Designing a minibinder for a Vibrio DUF1330 protein

The target is a DUF1330 domain-containing protein from Vibrio, and the sequence here may be a single domain of it. The site spans a helical stretch, the neighbouring strands and a few loop residues.

Target sequence: MTTTYLYIQFKIEDKDAFREYAQRVPETMKIYGGKMIAFNKSPIALHGELSSEACVLQEWPSVNAAKQWQDSPEYAPLKKLRDEKAMSKVKIIPIPAMQ

Starting binder, 93 residues: HHSHLTASERQRKREMEQRIMNTAYSIIDAIIEDRKEEKKKLKALEKKAKEGGEEDEEEVKKMKKKIDEEEDDDIEIIMAIIIIAQRMVDALQ

A model of the two together, with the target as the first chain:
Amino acid sequence: MTTTYLYIQFKIEDKDAFREYAQRVPETMKIYGGKMIAFNKSPIALHGELSSEACVLQEWPSVNAAKQWQDSPEYAPLKKLRDEKAMSKVKIIPIPAMQ
Amino acid sequence: HHSHLTASERQRKREMEQRIMNTAYSIIDAIIEDRKEEKKKLKALEKKAKEGGEEDEEEVKKMKKKIDEEEDDDIEIIMAIIIIAQRMVDALQ
């Protein structure tokens, strides 16, 4: 098992829905060993052009743990809130830690 | 590196972790409730402006802009509180 980071890019569409999502999601992640480690609401590129308006970095004990969380019944209502109201243009990019 | 804790020490650690997270959630709840109350005031102002005042329409516009800016600030603060609380919990490991 290899520690895996999820680099997540998205656009915030509904600020109320995003705040509700953000408040509730950490407990669902904890069940599967995940945590949020960084957030940038308005990133500025040091080089190149950005295609997203916000980003999060999450840490997971493995890519399988992140997948289990994504498909979990605990996350399901928040995943619906994410996709229907809070965010758009969601991209989730796993980056395994090199040992 | 946690296997050397007694049952009592593990329980106390879990209780502290829960206190940290509950405190964070309480602060976040307060932020969200403050914004809900402001939005109730905005709805009342919108209803008044619908009844015909141009000066009330300008006040609605100002209040919408203020709330929009506060929501952006709220997002930054809420995410910071979550990350800091998780770091505090990690420090108990």
């Amino acid at each position: 098992m290899t520690t895996t980071y999820l680099y997540i890019q998205f656009k915030i569409e509904d600020k109320d829905a995003f705040r509700e999502y953000a408040q509730r999601v950490p407990e669902t992640m904890k069940i599967y060993g995940g945590k949020m480690i960084a957030f940038n609401k308005s990133p500025i590129a040091l080089h190149g052009e950005l295609s997203s308006e916000a980003c999060v970095l999450q840490e997971w004990p493995s890519v399988n743990a992140a997948k289990q969380w994504q498909d979990s019944p605990e996350y399901a209502p928040l995943k619906k809130l994410r996709d229907e109201k809070a965010m758009s243009k969601v991209k989730i990019i796993p980056i395994p830690a090199m040992q | 590196h946690h296997s050397h804790l007694t049952a009592s020490e593990r329980q106390r650690k879990r209780e502290m972790e829960q206190r940290i997270m509950n405190t964070a959630y309480s602060i976040i709840d307060a932020i969200i409730e403050d914004r809900k109350e402001e939005k109730k005031k905005l709805k009342a102002l919108e209803k008044k402006a619908k009844e015909g005042g141009e000066e009330d329409e300008e006040e609605v516009k100002k209040m919408k802009k203020k709330i929009d800016e506060e929501e952006d600030d709220d997002i930054e603060i809420i995410m910071a509180i979550i990350i800091i609380a998780q770091r505090m919990v990690d420090a108990l490991q």

The target's helical stretch runs from K15 to K30, with the strand K35 to F39 and loop residue K41 alongside. Two binder helices face it: the first carries positions such as 25 and 39, and the second those from 68 to 90. Target residues are always identified as such, and all others are the binder's.

All structures and binding effects here are predicted by computer, not measured in a laboratory. Each candidate is compared with the reference, the best design so far.

1. What do D68P, E76D, I78K and M79I do to the starting design? Predicted binding is much weaker. Originally D68 pairs with target K15, E76 and I78 touch target K41 and R19, and M79 lies against target F18, M36 and F39. The candidate has no reliable pose, so its contacts are unknown. Proline may disrupt the second helix, and lysine may repel target R19.

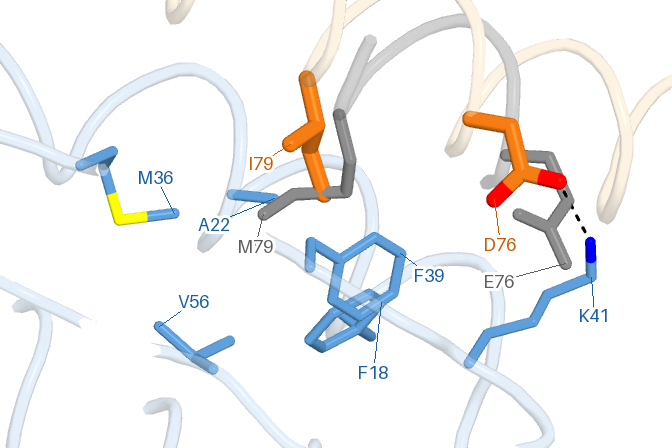
M79I and E76D near target F18, M36, F39 and K41, with old side chains gray, new ones orange and target residues blue. Each close-up shows one of several predicted models, with close polar atoms joined by dashes; the discussion ignores those that don't recur across predictions.

2. How do K39Q and Q86F fare? Predicted binding is stronger, and this becomes the reference. Q39 trades a salt bridge to target D16 for a hydrogen bond, removing a positive charge near target R19. F86 gives up glutamine's hydrogen bond to the target M36 backbone but spreads across target P26, K30, K35 and M36. An aromatic ring plausibly suits these side chains, since even lysine has a hydrocarbon stem, though neither swap is tested alone.

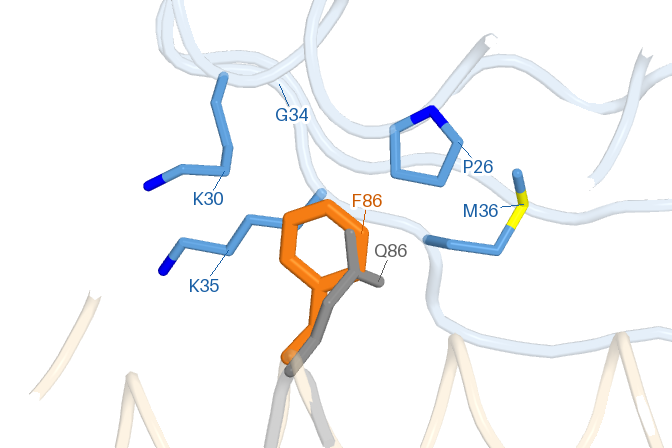
Q86F beside target P26, K30, K35 and M36.

3. What about I28M with D90A? The pair weakens predicted binding. M28 touches target Q23 just as isoleucine does, but A90 loses the salt bridge to target K35. That lost charge pair is the likelier cause, although Y25 also slips off target P26.

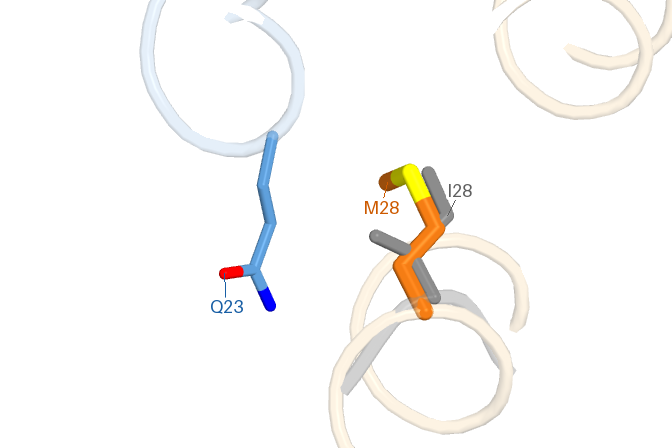
I28M next to target Q23.

4. What follows from E71R, I83P, F86I and D90E? Predicted binding comes out weaker. R71 turns a like-charge approach to target D16 into a salt bridge. However, P83 loses isoleucine's contacts with target I37, A38 and F39, I86 leaves target K35 and M36, and E90 only grazes target K30 and K35. Losing hold of the strand probably outweighs the new bridge.

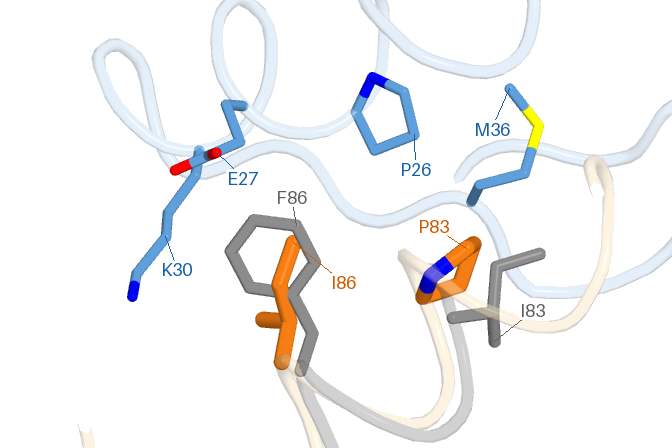
F86I and I83P near target P26, E27, K30 and M36, with the old binder laid onto the new pose.

5. Where do E71L, D74P, I78V and D90T lead? They lead to much weaker predicted binding, with no dependable pose. In the reference, E71 sits near target D16, D74 and I78 lie by target R19, and D90 pairs with target K35. Proline lacks the backbone hydrogen that a helix needs, so P74 is a reasonable suspect.

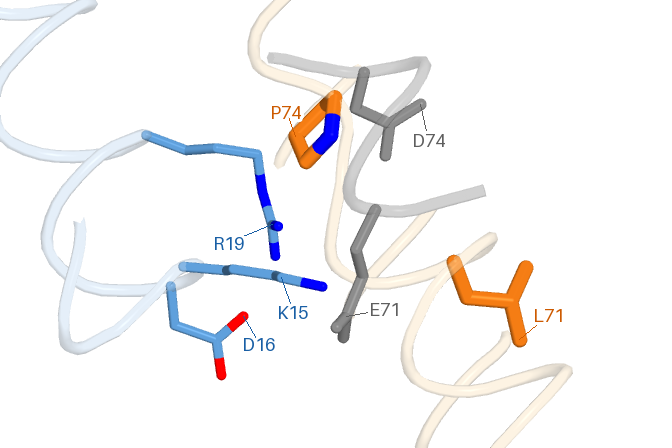
E71L and D74P near target K15, D16 and R19, with the candidate laid onto the reference pose.

6. Do E71M and I82T make a difference? Predicted binding is about the same, so the reference stays. M71 removes a negative charge near target D16 and rests along target K15, D16 and R19. The smaller T82 keeps target P26 and M36 but loses target A22. Gains and losses may cancel, or both swaps may matter little.

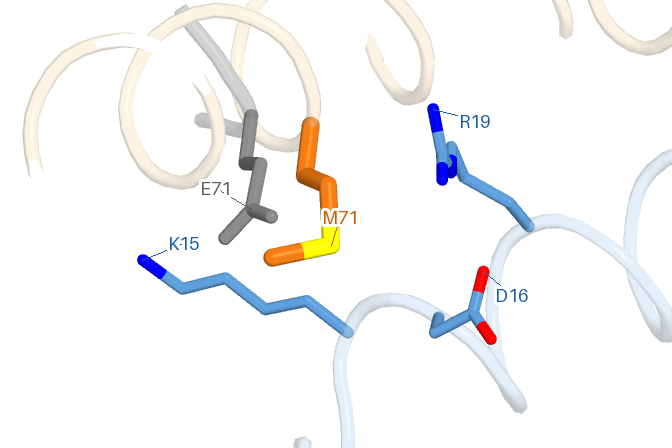
E71M beside target K15, D16 and R19.

7. What happens with I32L and E76Y? Predicted binding is far weaker. L32 keeps its contacts with target R19 and Q23, while Y76 keeps target K41 and adds target F39. Elsewhere Y25 leaves target P26, and Q39 loses its hydrogen bond to target D16. Removing an acid beside a lysine may hurt, but the contacts do not explain so large a drop.

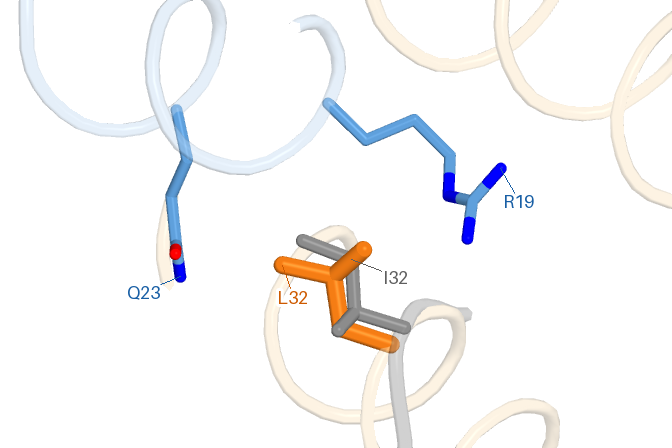
I32L beside target R19 and Q23.

8. How does the set Q18N, D68W, D72E and I83L compare? It gives weaker predicted binding. N18 loses a faint contact with target K30, and W68 merely brushes target K15, where aspartate forms a salt bridge. E72 preserves the bridges to target K15 and K41, while L83 no longer reaches target F39. The losses at 68 and 83 seem the likeliest causes.

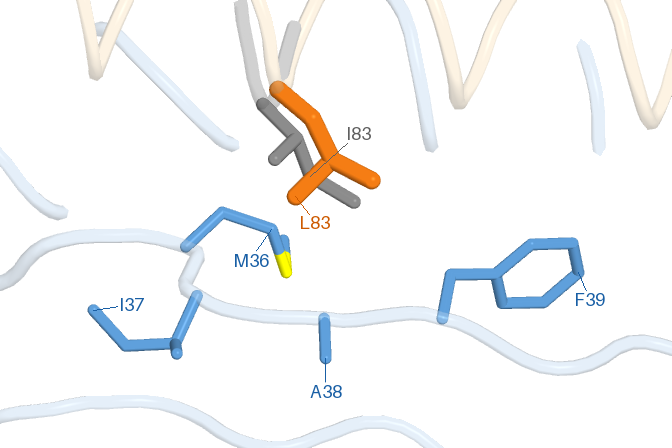
I83L along target M36, I37, A38 and F39.

9. And I83L paired with R87H? Predicted binding is weaker. L83 again covers target M36, I37 and A38 but misses target F39, and H87 loses arginine's light touch on target I37. Isoleucine's branching may fit this strand better than leucine's, though the histidine could also contribute.

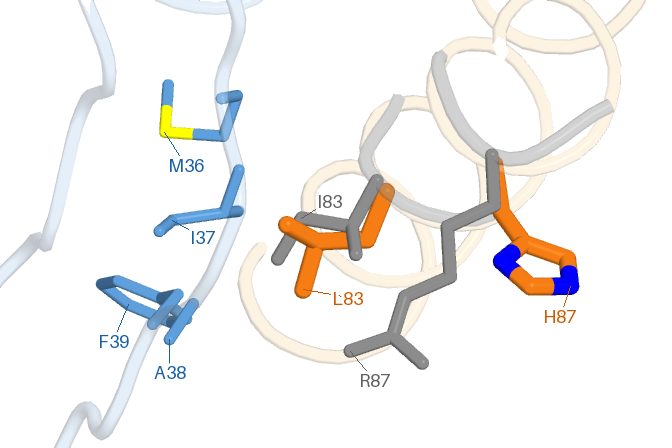
I83L and R87H near target M36, I37, A38 and F39.

10. What comes of I28H, D72W, I75W and I78D? Predicted binding weakens sharply, and no trustworthy pose emerges. In the reference, I75 nestles among target I12, K15, F18, R19, F39 and K41, and D72 bridges those lysines. Tryptophans may crowd this spot while removing a useful charge. The other swaps replace the nonpolar side chains that meet target Q23 and R19.

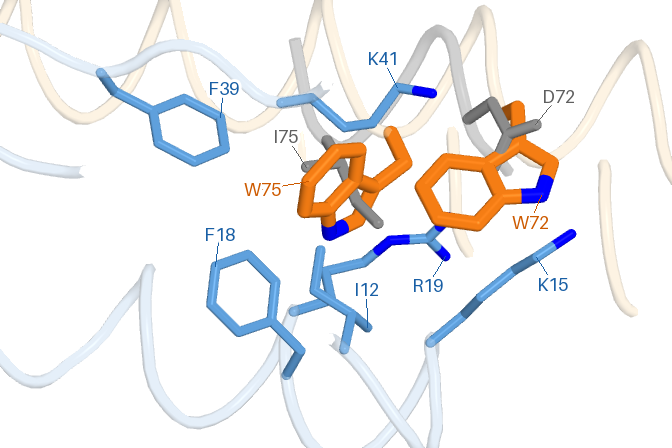
I75W and D72W near target I12, K15, F18, R19, F39 and K41.

11. What is the effect of I83L with F86L? Much weaker binding is predicted. L83 misses target F39 as before, and L86 retains only target P26, giving up target K30, K35 and M36. M21 and Y25 also lose contacts with the target helix. The drop exceeds that of the earlier I83L candidates, suggesting that the ring at 86 matters.

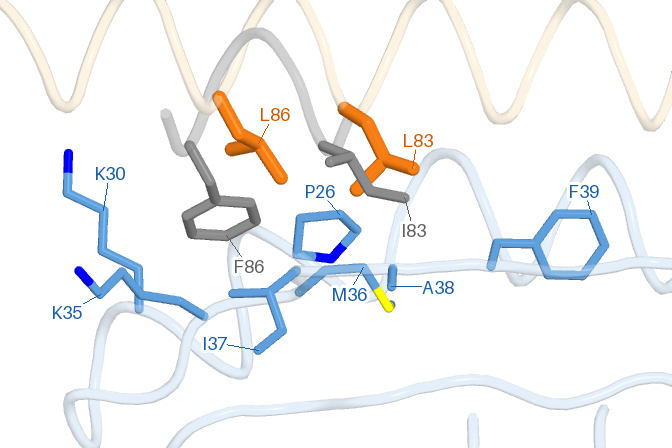
I83L and F86L near target P26, K30, K35, M36 and F39.

12. How about D72N and I75K? Predicted binding is far weaker, and the binder cannot be placed with confidence. N72 lacks the charge that pairs with target K15 and K41. K75 would put a positive charge where isoleucine meets target F18 and F39, close to those same lysines. Repulsion and lost nonpolar contact could both contribute.

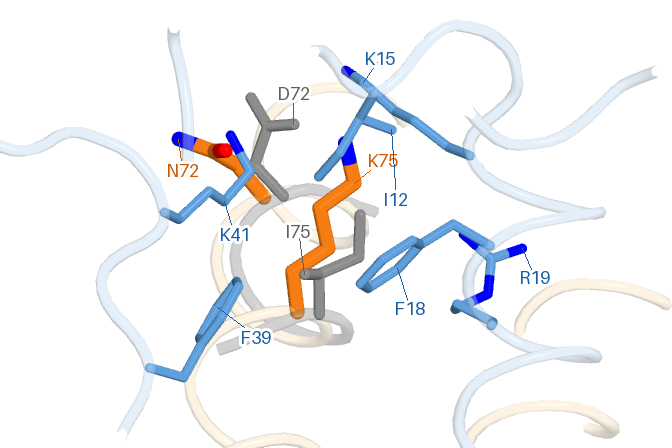
I75K and D72N near target K15, F18, F39 and K41, with the candidate laid onto the reference pose.

13. What do D74A and R87E change? They make predicted binding weaker. Position 74 only skims target R19 before and after, and E87 loses a marginal contact with target I37. Elsewhere E71 gains a salt bridge to target R19, while Q39 loses its hydrogen bond to target D16. These small shifts offer no clear explanation.

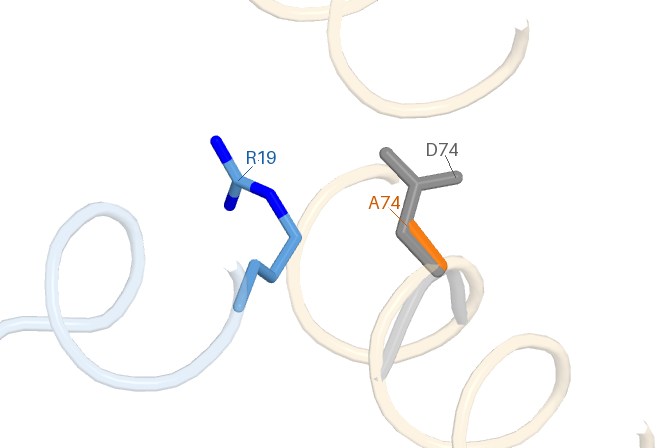
D74A near target R19.

14. What results from I32L, Q39K, E70L and E76D? The prediction is for weaker binding. L32 keeps target R19 but loses target Q23. K39 restores both the salt bridge to target D16 and the like charge near target R19. D76 gains a bridge to target K41, and position 70 stays out of contact. The added bridges apparently fail to offset the costs.

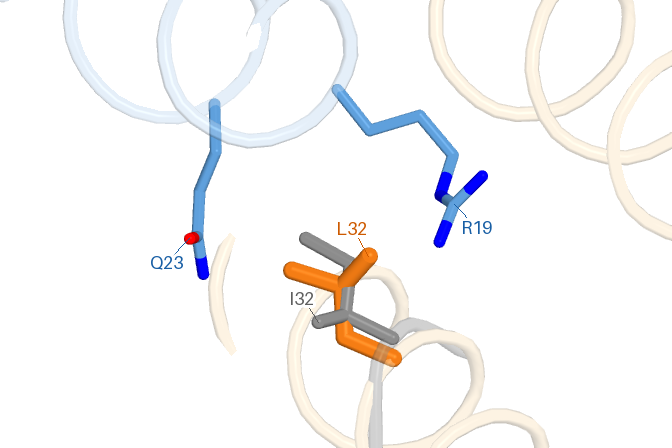
I32L near target R19 and Q23.

15. How do M21V and I82F turn out? Predicted binding becomes much weaker. The shorter V21 no longer reaches target K30. F82 keeps target P26 but exchanges target A22 and M36 for target Q23, and Y25 and I32 lose contacts too. The ring may be too bulky here, nudging the first helix away.

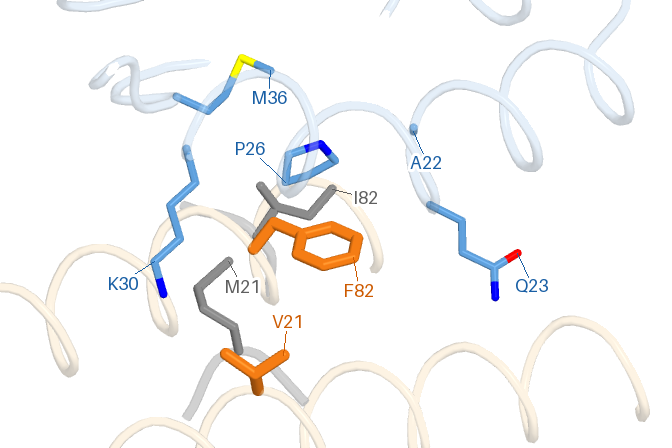
I82F and M21V near target A22, Q23, P26, K30 and M36.

16. What about Y25M, D29S, K48E and K50G? Predicted binding is stronger, making this the reference. M25 keeps target P26 but drops tyrosine's contacts with target E27, and S29 loses aspartate's hydrogen bond to target Q23. Positions 48 and 50 make no steady contact. Meanwhile E17 gains a salt bridge to target K30, which F86 leaves, and M21 reaches target P26. The first helix may settle better, but no single swap can be credited.

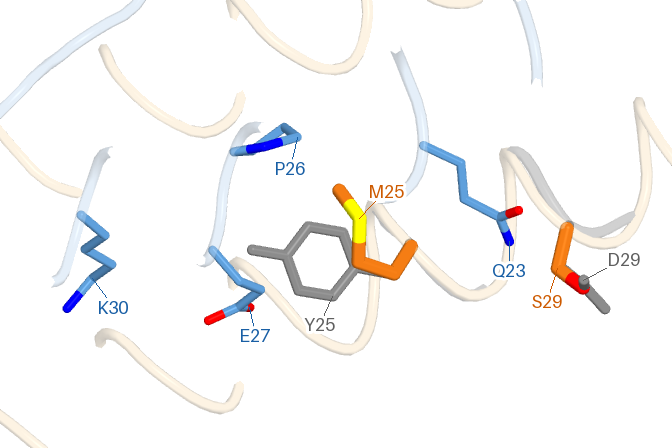
Y25M and D29S near target Q23, P26, E27 and K30.

17. Where do E17D and D90L leave the design? Its predicted binding is weaker. The shorter D17 hardly reaches target K30, and L90 touches target K35 without a charge to pair with it. Both salt bridges vanish, which probably explains the decline.

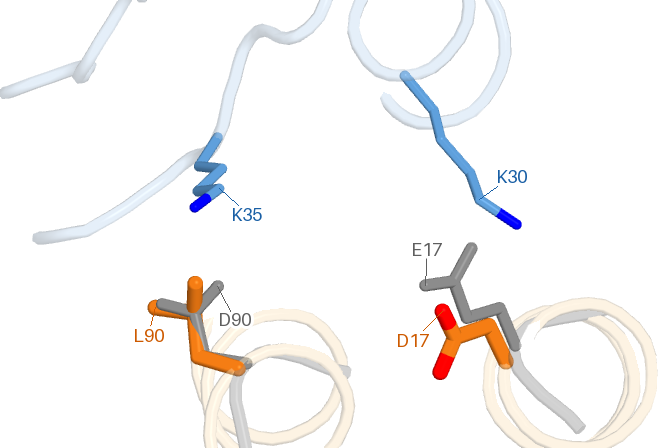
D90L and E17D near target K35 and K30.

18. What happens with I32M and I82T? Together they weaken predicted binding. M32 keeps target R19 and Q23 and adds target E20. T82 again loses target A22, and M25 leaves target P26. Since I82T also appears in a candidate with little predicted change, it cannot simply take the blame.

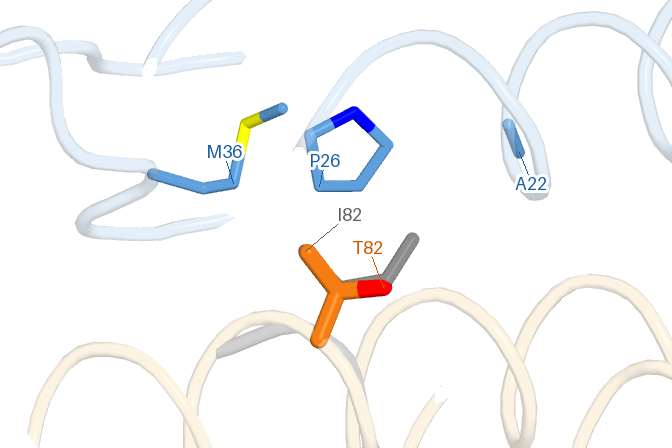
I82T beside target A22, P26 and M36.

The best design overall is candidate 16, which carries K39Q and Q86F along with Y25M, D29S, K48E and K50G. Its interface is modelled with confidence, and its predicted binding is much stronger than that of the starting design.

Final sequence: HHSHLTASERQRKREMEQRIMNTAMSIISAIIEDRKEEQKKLKALEKEAGEGGEEDEEEVKKMKKKIDEEEDDDIEIIMAIIIIAFRMVDALQ

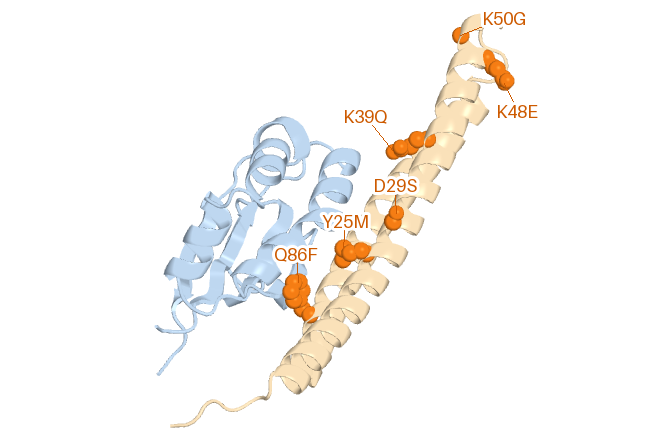
The final complex, with the target pale blue, the binder pale orange and side chains that differ from the start as orange spheres.

What does this target want from a binder? The predictions favor a nonpolar stripe along the second helix: I75 and M79 against target F18 and F39, I78 along target R19, a modestly sized residue at 82, I83 on the strand, and an aromatic ring at 86 over target P26, K35 and M36. On the first helix, they favor M21 and M25 against target P26, I28 and I32 by target Q23, and neutral Q39 by target D16.

Around this core, they favor acids that reach the target's lysines: E17 for target K30, D72 for target K15 and K41, and D90 for target K35. They disfavor proline in the second helix, charge or great bulk at 75, a ring at 82, leucine at 83, and smaller aliphatic side chains at 86. Because every candidate combines swaps, these preferences are inferences about each position.